Minibinder mutations against a Streptomyces DUF6415 family protein

Target, a DUF6415 family natural product biosynthesis protein: MTAVGALPSYPAERWTPPDIDLGLLLEKLQQWQPFAGDAFLDDVTAILEDSPAEDVVEDLMERMRGYSMGLVDIALTHAPQNDTTTELIAQARAVRSEESPGDYRQAVGFLRRMASIFLALFEYLVATKCVREAA

Starting binder, 86 residues: MSKEELEKLLNSGSGPDYYEKMKKIKDYLEELAKNLFEQEYLEGKISKKEMEKDIKESKRILENPSPGSKEFVDLLKNLQKRLKAL

Structure prediction before any mutation:
Amino acid sequence: MTAVGALPSYPAERWTPPDIDLGLLLEKLQQWQPFAGDAFLDDVTAILEDSPAEDVVEDLMERMRGYSMGLVDIALTHAPQNDTTTELIAQARAVRSEESPGDYRQAVGFLRRMASIFLALFEYLVATKCVREAA
Amino acid sequence: MSKEELEKLLNSGSGPDYYEKMKKIKDYLEELAKNLFEQEYLEGKISKKEMEKDIKESKRILENPSPGSKEFVDLLKNLQKRLKAL
């Protein structure tokens, strides 16, 4: 038996290695995307240039609200805090807080309004280099 | 940031706050690497010069984290291996 454990008896402040699975962390990070610009632009295109199918409207609504949260967070964190940024954030927050209509035609109209507002914010964030262009 | 906070953050997915989440993860990994290499030095496993080089290299890789890149993958695999060897 060697005295291998003598070192831990010294300082109480010694670093205790965390029991962490870095392989799992890496796996999860590789599934993560930067702001999902490609997915966002695809959804905006489906909303503005085509009519979304009735059975995907609810999923699209939920995704658009999620994109809004990300866009506003990026704008607050990284964009210049000027009148343009303030107005775009206010518009995004206002439409996000509205109740979505239950009627299909009204819901599509609401989705188009959301898409237009969020696209304007997204393009502003691209122009100010807060978000990378989609590949 | 604690391990528990990191796990909650990882389980929340990427979502729209990706850049804030990635910064927190980067900072955690930088501190983890620094503490690990300092501990290896204190245990006589590496020289002070090797410790400083390893800290500098991990900071360089983590400055612009790219989880798909070979450098990032190799760094995390190396950290895991060395953590288990402590």

The starting binder covers a largely hydrophobic site formed by target Trp15, Ile20, Leu22, Leu25, Leu26, Leu29 and Trp32, mainly using its first, second and fourth helices. All structures and binding effects here come from computation, and none from measurement. Mutations are always in the binder, and each candidate is built on the best design so far.

Candidate 1. Lysine 21 goes to tyrosine and valine 73 to tryptophan. Lys21 lies against target Trp32, and Val73 against target Leu26. If we introduce both, the prediction is looser binding, and the starting design stays. No reliable pose emerges, so crowding by the larger rings is only a guess.

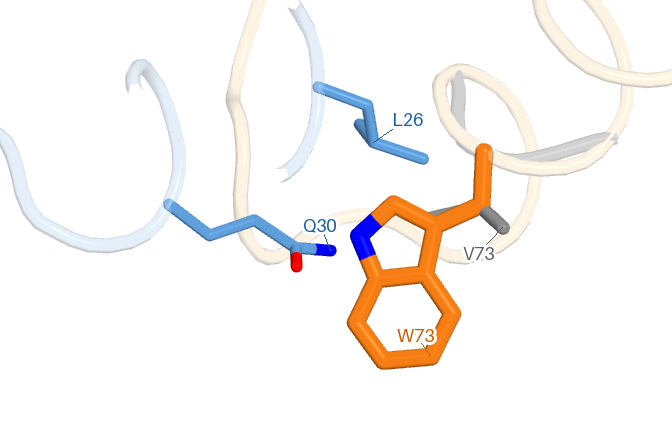
Valine 73 to tryptophan, overlaid on the earlier pose near target Leu26 and Gln30, with the old side chain gray, the new one orange and target residues blue. Dashes in these pictures mark polar contacts in a single prediction; the text counts only contacts that most of the models share.

Candidate 2. Leucine 9 goes to isoleucine and asparagine 11 to aspartate. Leu9 grazes target Trp32, and Asn11 hydrogen-bonds to target Lys28. This variant is predicted to be affinity-enhancing and becomes the best design so far. Ile9 remains marginal, while Asp11 forms a salt bridge with Lys28. Elsewhere, binder Tyr19 reaches target Arg96, and binder Asn64 reaches target Arg93 and Arg96. Charge pairing plausibly helps, though neither mutation is tested alone.

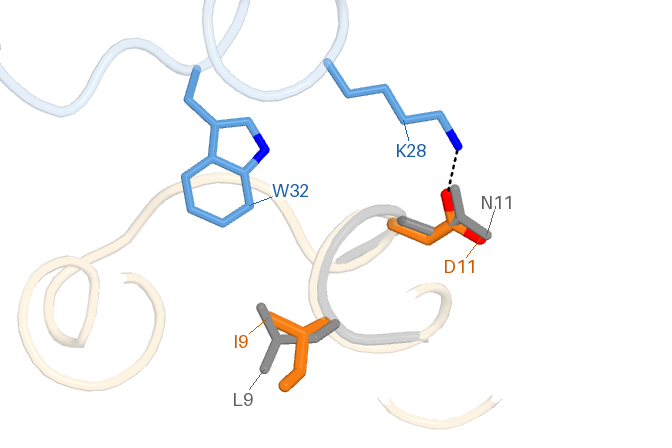
Asparagine 11 to aspartate and leucine 9 to isoleucine, overlaid on the new pose, with target Lys28 and Trp32.

Candidate 3. Glycine 13 goes to proline, serine 14 to valine, glycine 68 to proline and valine 73 to glutamate. Gly13 skims target Trp32, which Ser14 packs against while hydrogen-bonding to the target Gln33 backbone. The Gly68 backbone bonds to target Asp73 and Thr77, and Val73 meets target Leu26. With these in place, predicted binding stays level, and they are not kept. Glu73 bonds to target Gln30 and Arg132, but the hydrogen bonds at 14 and 68 and the Asp11 salt bridge disappear. Gains and losses may cancel.

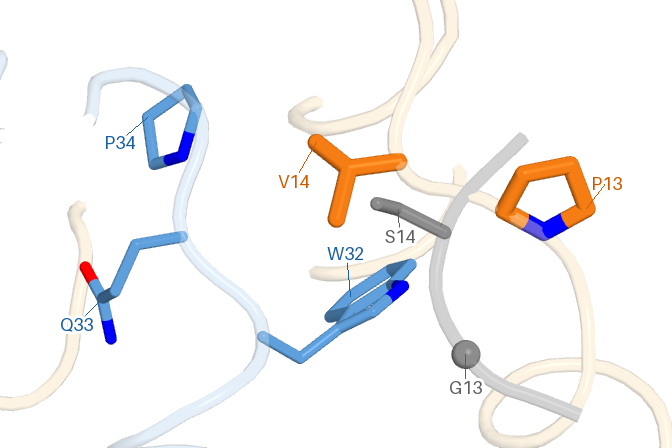
Serine 14 to valine and glycine 13 to proline, with target Trp32, Gln33 and Pro34.

Candidate 4. Aspartate 17 goes to proline. Asp17 sits just before helix 2, in faint contact with target Glu62. With proline in place, modelled binding is stronger than for the best design so far, and the mutation is carried forward. Pro17 packs against Glu62, which now also hydrogen-bonds to the backbone of binder Tyr18 and Tyr19. Removing a repelling negative charge and stiffening the helix entrance probably let the glutamate approach.

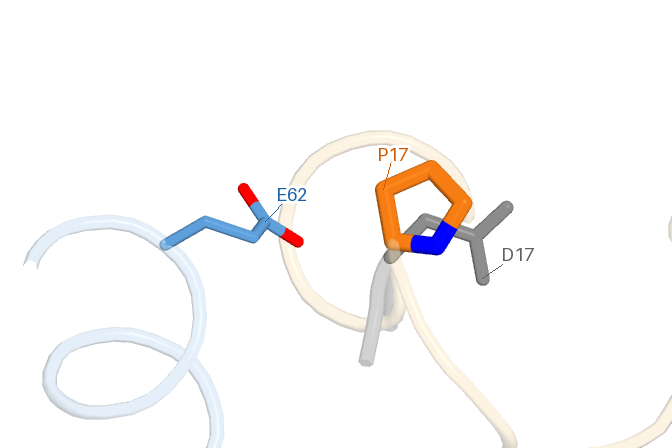
Aspartate 17 to proline, with target Glu62.

Candidate 5. Serine 14 goes to valine, methionine 22 to lysine, glycine 68 to asparagine and glutamine 80 to asparagine. Ser14 and Met22 touch target Trp32, Met22 also touches target Met69, and Gly68 bonds to target Asp73. Gln80 hydrogen-bonds to the backbone of target Ile20 and Leu22. The variant is predicted to bind far less strongly and is dropped. The pose shifts, positions 14, 22 and 68 retain little contact, and the shorter Asn80 misses Ile20. A charge in place of hydrophobic Met22 is one possible cause among several.

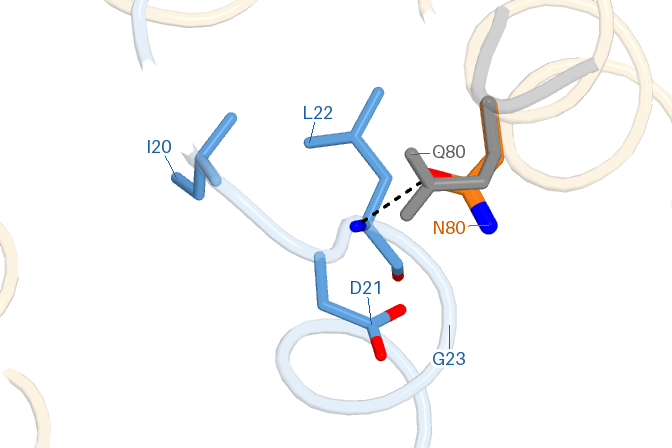
Glutamine 80 to asparagine, overlaid on the new pose, with target Ile20 through Gly23.

Candidate 6. Tyrosine 28 goes to leucine, phenylalanine 72 to tyrosine, leucine 83 to glutamate and leucine 86 to isoleucine. Tyr28 rests on target Ile20, Phe72 on target Leu26 and Leu29, and both leucines on target Trp15, with Leu86 also meeting target Pro17. If we introduce all four, we expect much looser binding, so none is kept. The complex has no dependable model to explain this, although added polarity on a hydrophobic face could be costly.

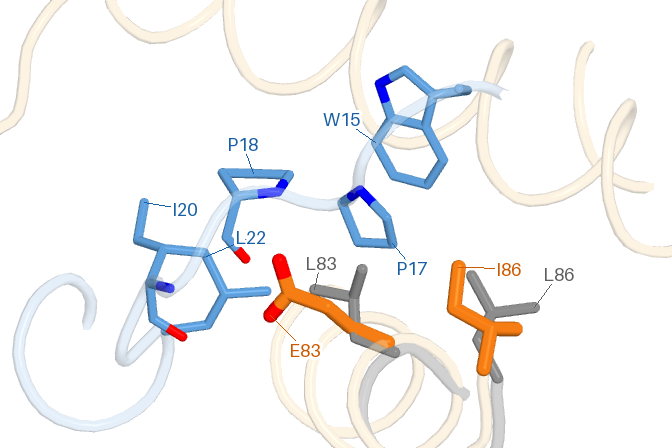
Leucine 83 to glutamate and leucine 86 to isoleucine, overlaid on the earlier pose near target Trp15, Pro17 and Leu22.

Candidate 7. Serine 14 goes to valine and glycine 68 to tyrosine. Ser14 touches target Trp32, and the Gly68 backbone bonds to target Asp73. The prediction marks this pair as strongly affinity-lowering, and it is discarded. Val14 moves to target Gln33 and Pro34. Tyr68 contacts target Gln30, Asp73 and Thr77 but gives up the backbone bond to Asp73. Since Val14 also appears in the neutral candidate 3, the bulky tyrosine is the likelier problem.

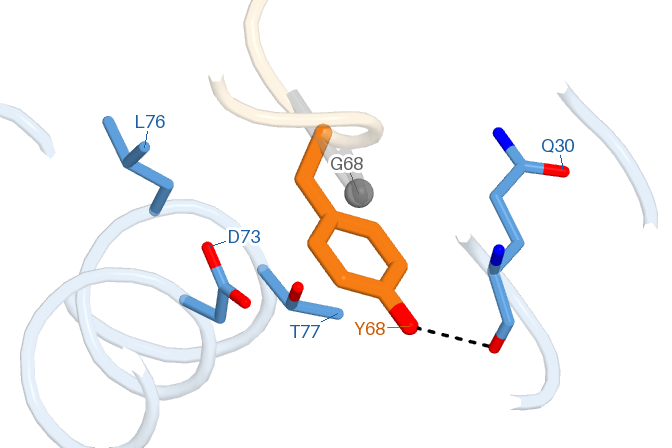
Glycine 68 to tyrosine, with target Gln30, Asp73, Leu76 and Thr77.

Candidate 8. Leucine 42 goes to lysine, glutamate 43 to phenylalanine, glycine 68 to asparagine and serine 69 to glutamate. Leu42 has no lasting contact, Glu43 pairs with target Arg14, Gly68 bonds to target Asp73, and Ser69 brushes target Asp73, Leu76 and Thr77. With these in place, predicted binding rises, and all four are carried forward. Lys42 and Phe43 make little or no contact. Asn68 bonds to Asp73 through both backbone and side chain. Glu69 packs on Leu76 and forms a salt bridge with target Arg93, which binder Ser66 now also hydrogen-bonds. This polar network probably outweighs the lost Arg14 pairing, though Asn68 offers no such benefit in candidate 5.

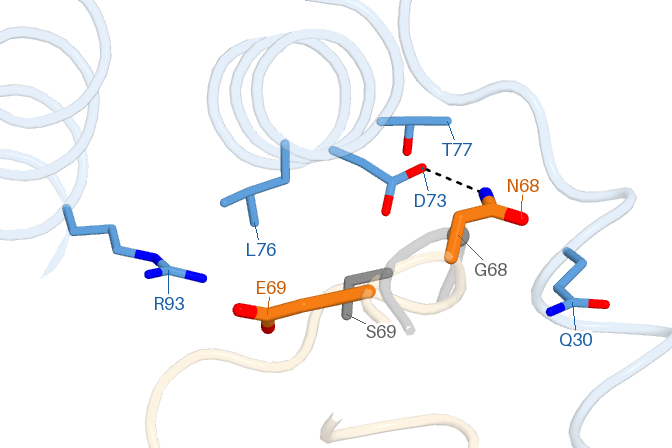
Glycine 68 to asparagine and serine 69 to glutamate, with target Asp73, Leu76 and Arg93.

Candidate 9. Glycine 13 goes to proline and leucine 86 to glutamine. Gly13 grazes target Trp32, while Leu86 covers target Trp15 and Pro17. With both in place, computed binding is far weaker than for the best design so far, which stays. Pro13 makes no lasting contact. Gln86 gains a backbone bond to target Arg14 but leaves Trp15. Candidate 3 tolerates Pro13, so suspicion falls on the lost hydrophobic cover.

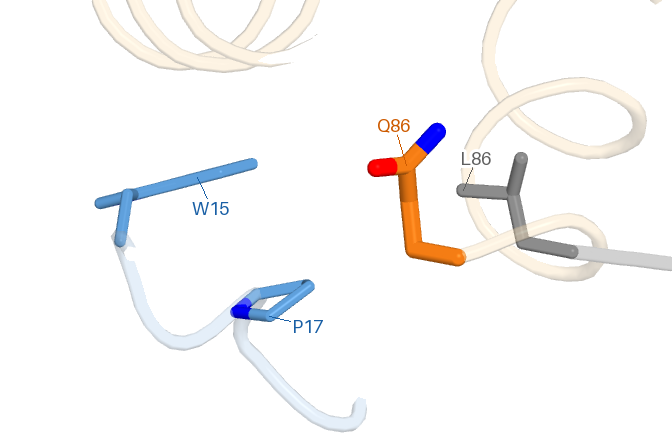
Leucine 86 to glutamine, with target Trp15 and Pro17.

Candidate 10. Lysine 42 goes to glutamine and glutamate 69 to tyrosine. Lys42 skims target Pro11, and Glu69 meets target Leu76 and Arg93. In the model, this variant seems to bind less strongly, and it is set aside. Gln42 remains peripheral. Tyr69 keeps Leu76 but cannot form the salt bridge, and binder Asn64 and Ser66 also lose hydrogen bonds to Arg93. The glutamate may hold this arginine in position for its neighbors.

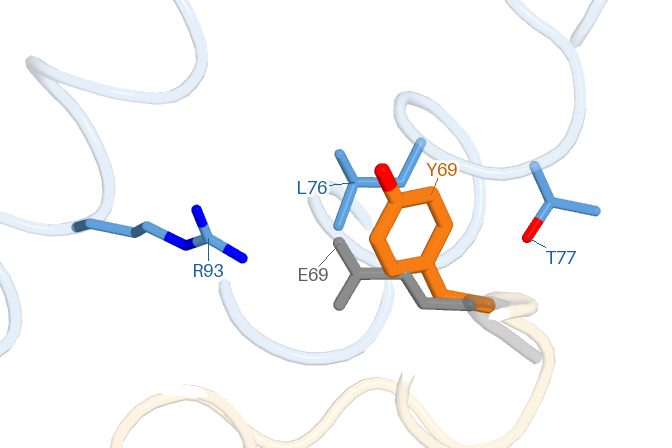
Glutamate 69 to tyrosine, with target Leu76, Thr77 and Arg93.

Candidate 11. Leucine 6 goes to methionine and phenylalanine 72 to leucine. Leu6 touches target Leu25, and Phe72 spans target Leu26 and Leu29. If we introduce these, the model shows much looser binding, and they are dropped. Met6 keeps Leu25 and adds target Ile20, but Leu72 loses steady contact. The pose shifts, and binder residues 17 to 19 release target Glu62. Leucine may be too short to replace the ring.

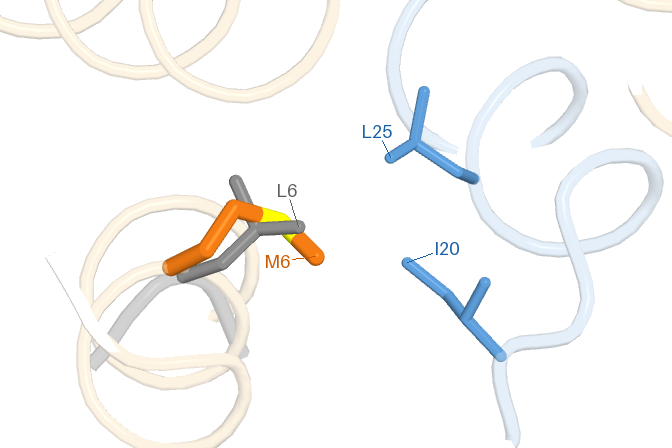
Leucine 6 to methionine, overlaid on the new pose, with target Ile20 and Leu25.

Candidate 12. Methionine 22 goes to isoleucine, proline 67 to tyrosine, asparagine 68 to threonine and glutamine 80 to methionine. Met22 contacts target Trp32 and Met69, and Pro67 contacts target Leu29 and Gln30. Asn68 bonds to target Asp73, and Gln80 to the target backbone at Ile20 and Leu22. This variant is predicted to be sharply affinity-lowering and is not kept. Its placement is too uncertain to identify a cause, though a methionine side chain cannot reproduce the glutamine's hydrogen bonds.

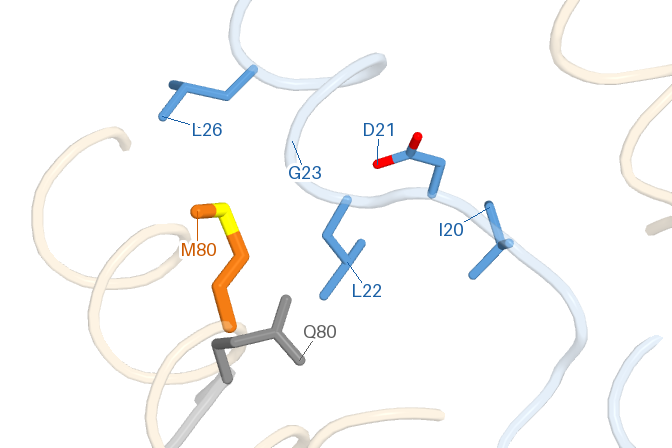
Glutamine 80 to methionine, with target Ile20, Leu22 and Leu26.

Candidate 13. Tyrosine 18 goes to phenylalanine and asparagine 64 to lysine. Tyr18 packs against target Trp32, Pro34, Gly66 and Met69, and its backbone bonds to target Glu62. Asn64 bonds to target Arg93 and Arg96. With both in place, predicted binding falls steeply, and neither is kept. Phe18 retains only Trp32 and Pro34, Lys64 disengages, and binder Pro17 and Tyr19 lose Glu62. The arginines may repel lysine, but the missing hydroxyl could also matter.

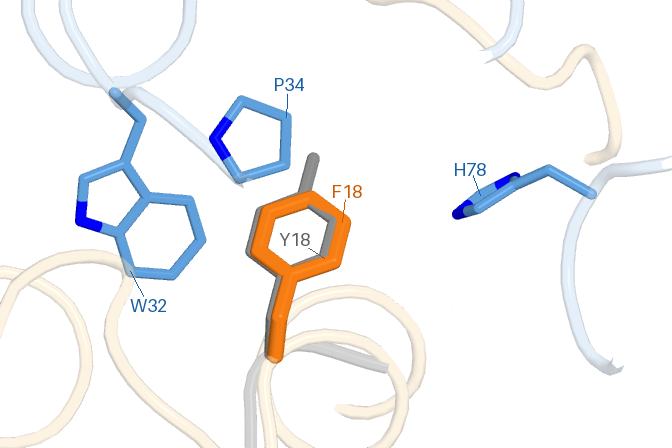
Tyrosine 18 to phenylalanine, overlaid on the new pose, with target Trp32, Pro34 and His78.

Candidate 14. Aspartate 11 goes to lysine and leucine 79 to serine. Asp11 pairs with target Lys28, and Leu79 only brushes target Leu22. With these in place, expected binding is much weaker than for the best design so far, which stays. Lys11 loses the salt bridge, consistent with like charges repelling. Ser79 remains marginal, but it could loosen the binder's own packing.

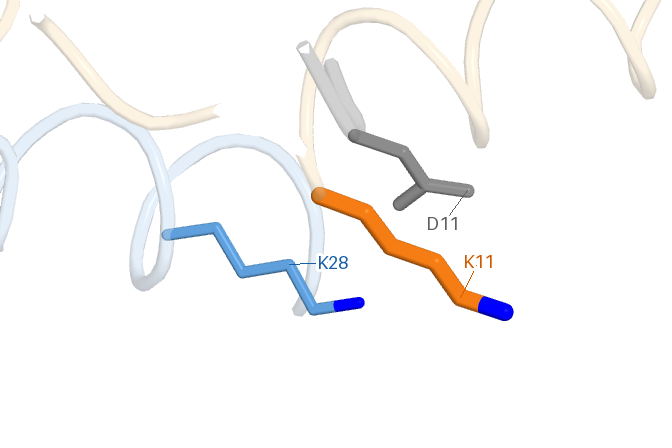
Aspartate 11 to lysine, with target Lys28.

Candidate 15. Tyrosine 19 goes to leucine, asparagine 68 to leucine, glutamate 69 to aspartate and phenylalanine 72 to tyrosine. Tyr19 contacts target Glu62, Arg65, Met69 and Arg96, and Asn68 bonds to target Asp73. Glu69 meets target Leu76 and Arg93, and Phe72 meets target Leu26 and Leu29. The variant seems, by prediction, to bind far less strongly, and it is dropped. Tyr72 keeps both leucines, but Leu19 moves to Asp73, Leu68 turns to target Gln30 and Arg132, and Asp69 loses contact, perhaps for lack of reach. Several anchors disappear together, so blame cannot be assigned.

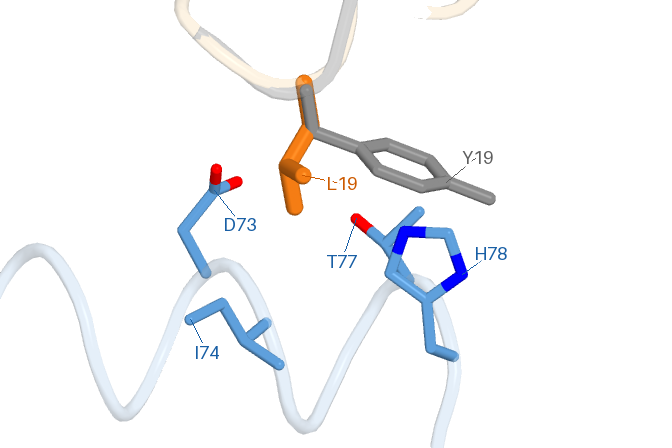
Tyrosine 19 to leucine, overlaid on the new pose, with target Asp73, Ile74, Thr77 and His78.

Candidate 16. Asparagine 64 goes to serine. Asn64 packs against target Arg93 and hydrogen-bonds to it and to target Arg96. If we introduce serine, we expect looser binding, so asparagine stays. Ser64 has no steady partner, and binder Pro17 and Tyr18 lose their hold on target Glu62. Considered alongside the lysine of candidate 13, this suggests that the arginines suit a neutral amide with enough reach.

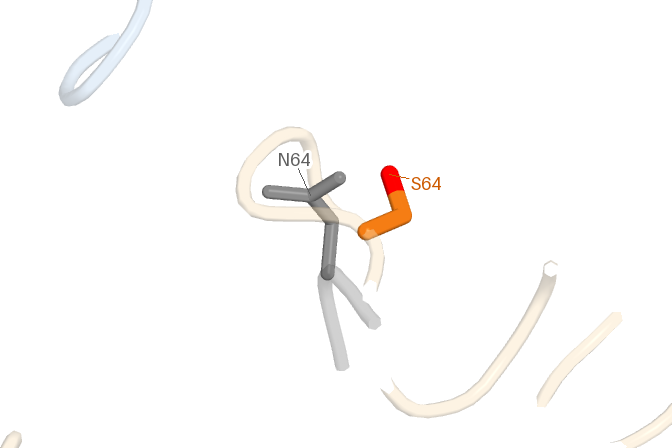
Asparagine 64 to serine, overlaid on the new pose, with no target residue close enough to draw.

Candidate 17. Tyrosine 18 goes to aspartate. Tyr18 fits among target Trp32, Pro34, Gly66 and Met69, with its backbone bonded to target Glu62. This variant is predicted to be strongly affinity-lowering and is discarded. Asp18 makes no lasting contact, and binder Pro17 and Tyr19 also release Glu62. A short acid probably cannot fill this hydrophobic patch and may be repelled by the glutamate.

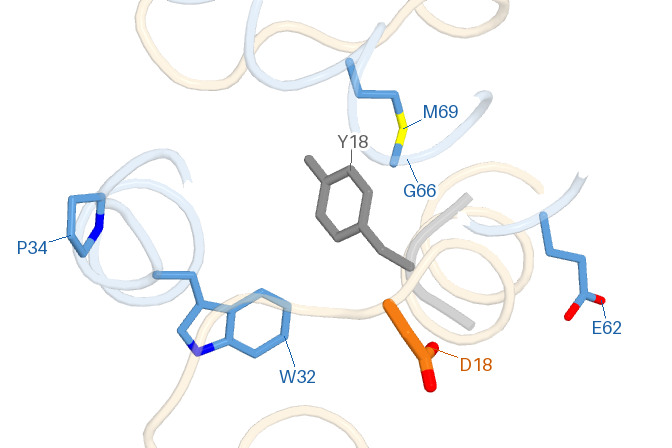
Tyrosine 18 to aspartate, with target Trp32, Pro34, Glu62, Gly66 and Met69.

The best design overall is candidate 8, which includes the mutations of candidates 2 and 4. It is predicted to bind far better than the starting design, with a confidently modelled interface.

Final binder: MSKEELEKILDSGSGPPYYEKMKKIKDYLEELAKNLFEQEYKFGKISKKEMEKDIKESKRILENPSPNEKEFVDLLKNLQKRLKAL

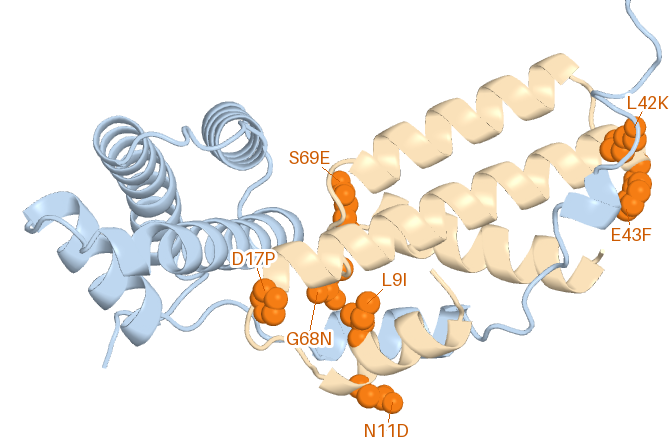
The final complex, with the target pale blue, the binder pale orange and side chains that differ from the start shown as orange spheres.

Against this target, the predictions favor a hydrophobic center with well-matched polar edges. In the center, binder Tyr18 and Met22 cover target Trp32 and Met69, Phe72 spans target Leu26 and Leu29, and Leu86 covers target Trp15. At the edges, they favor binder Pro17 beside target Glu62, Asp11 opposite target Lys28, and Asn64 and Glu69 at the target's Arg93 and Arg96 patch. Binder Asn68 offers an amide to target Asp73, and Gln80 offers one to the target backbone at Ile20 and Leu22.

The evidence is clearest at binder positions 17, 18 and 64, which are mutated singly. The other preferences are inferred from combinations. The predictions argue against charged or polar replacements in the hydrophobic center, like charges facing target Lys28, Glu62 or the arginines, shorter side chains at binder positions 64, 69, 72 and 80, and a bulky ring at 68.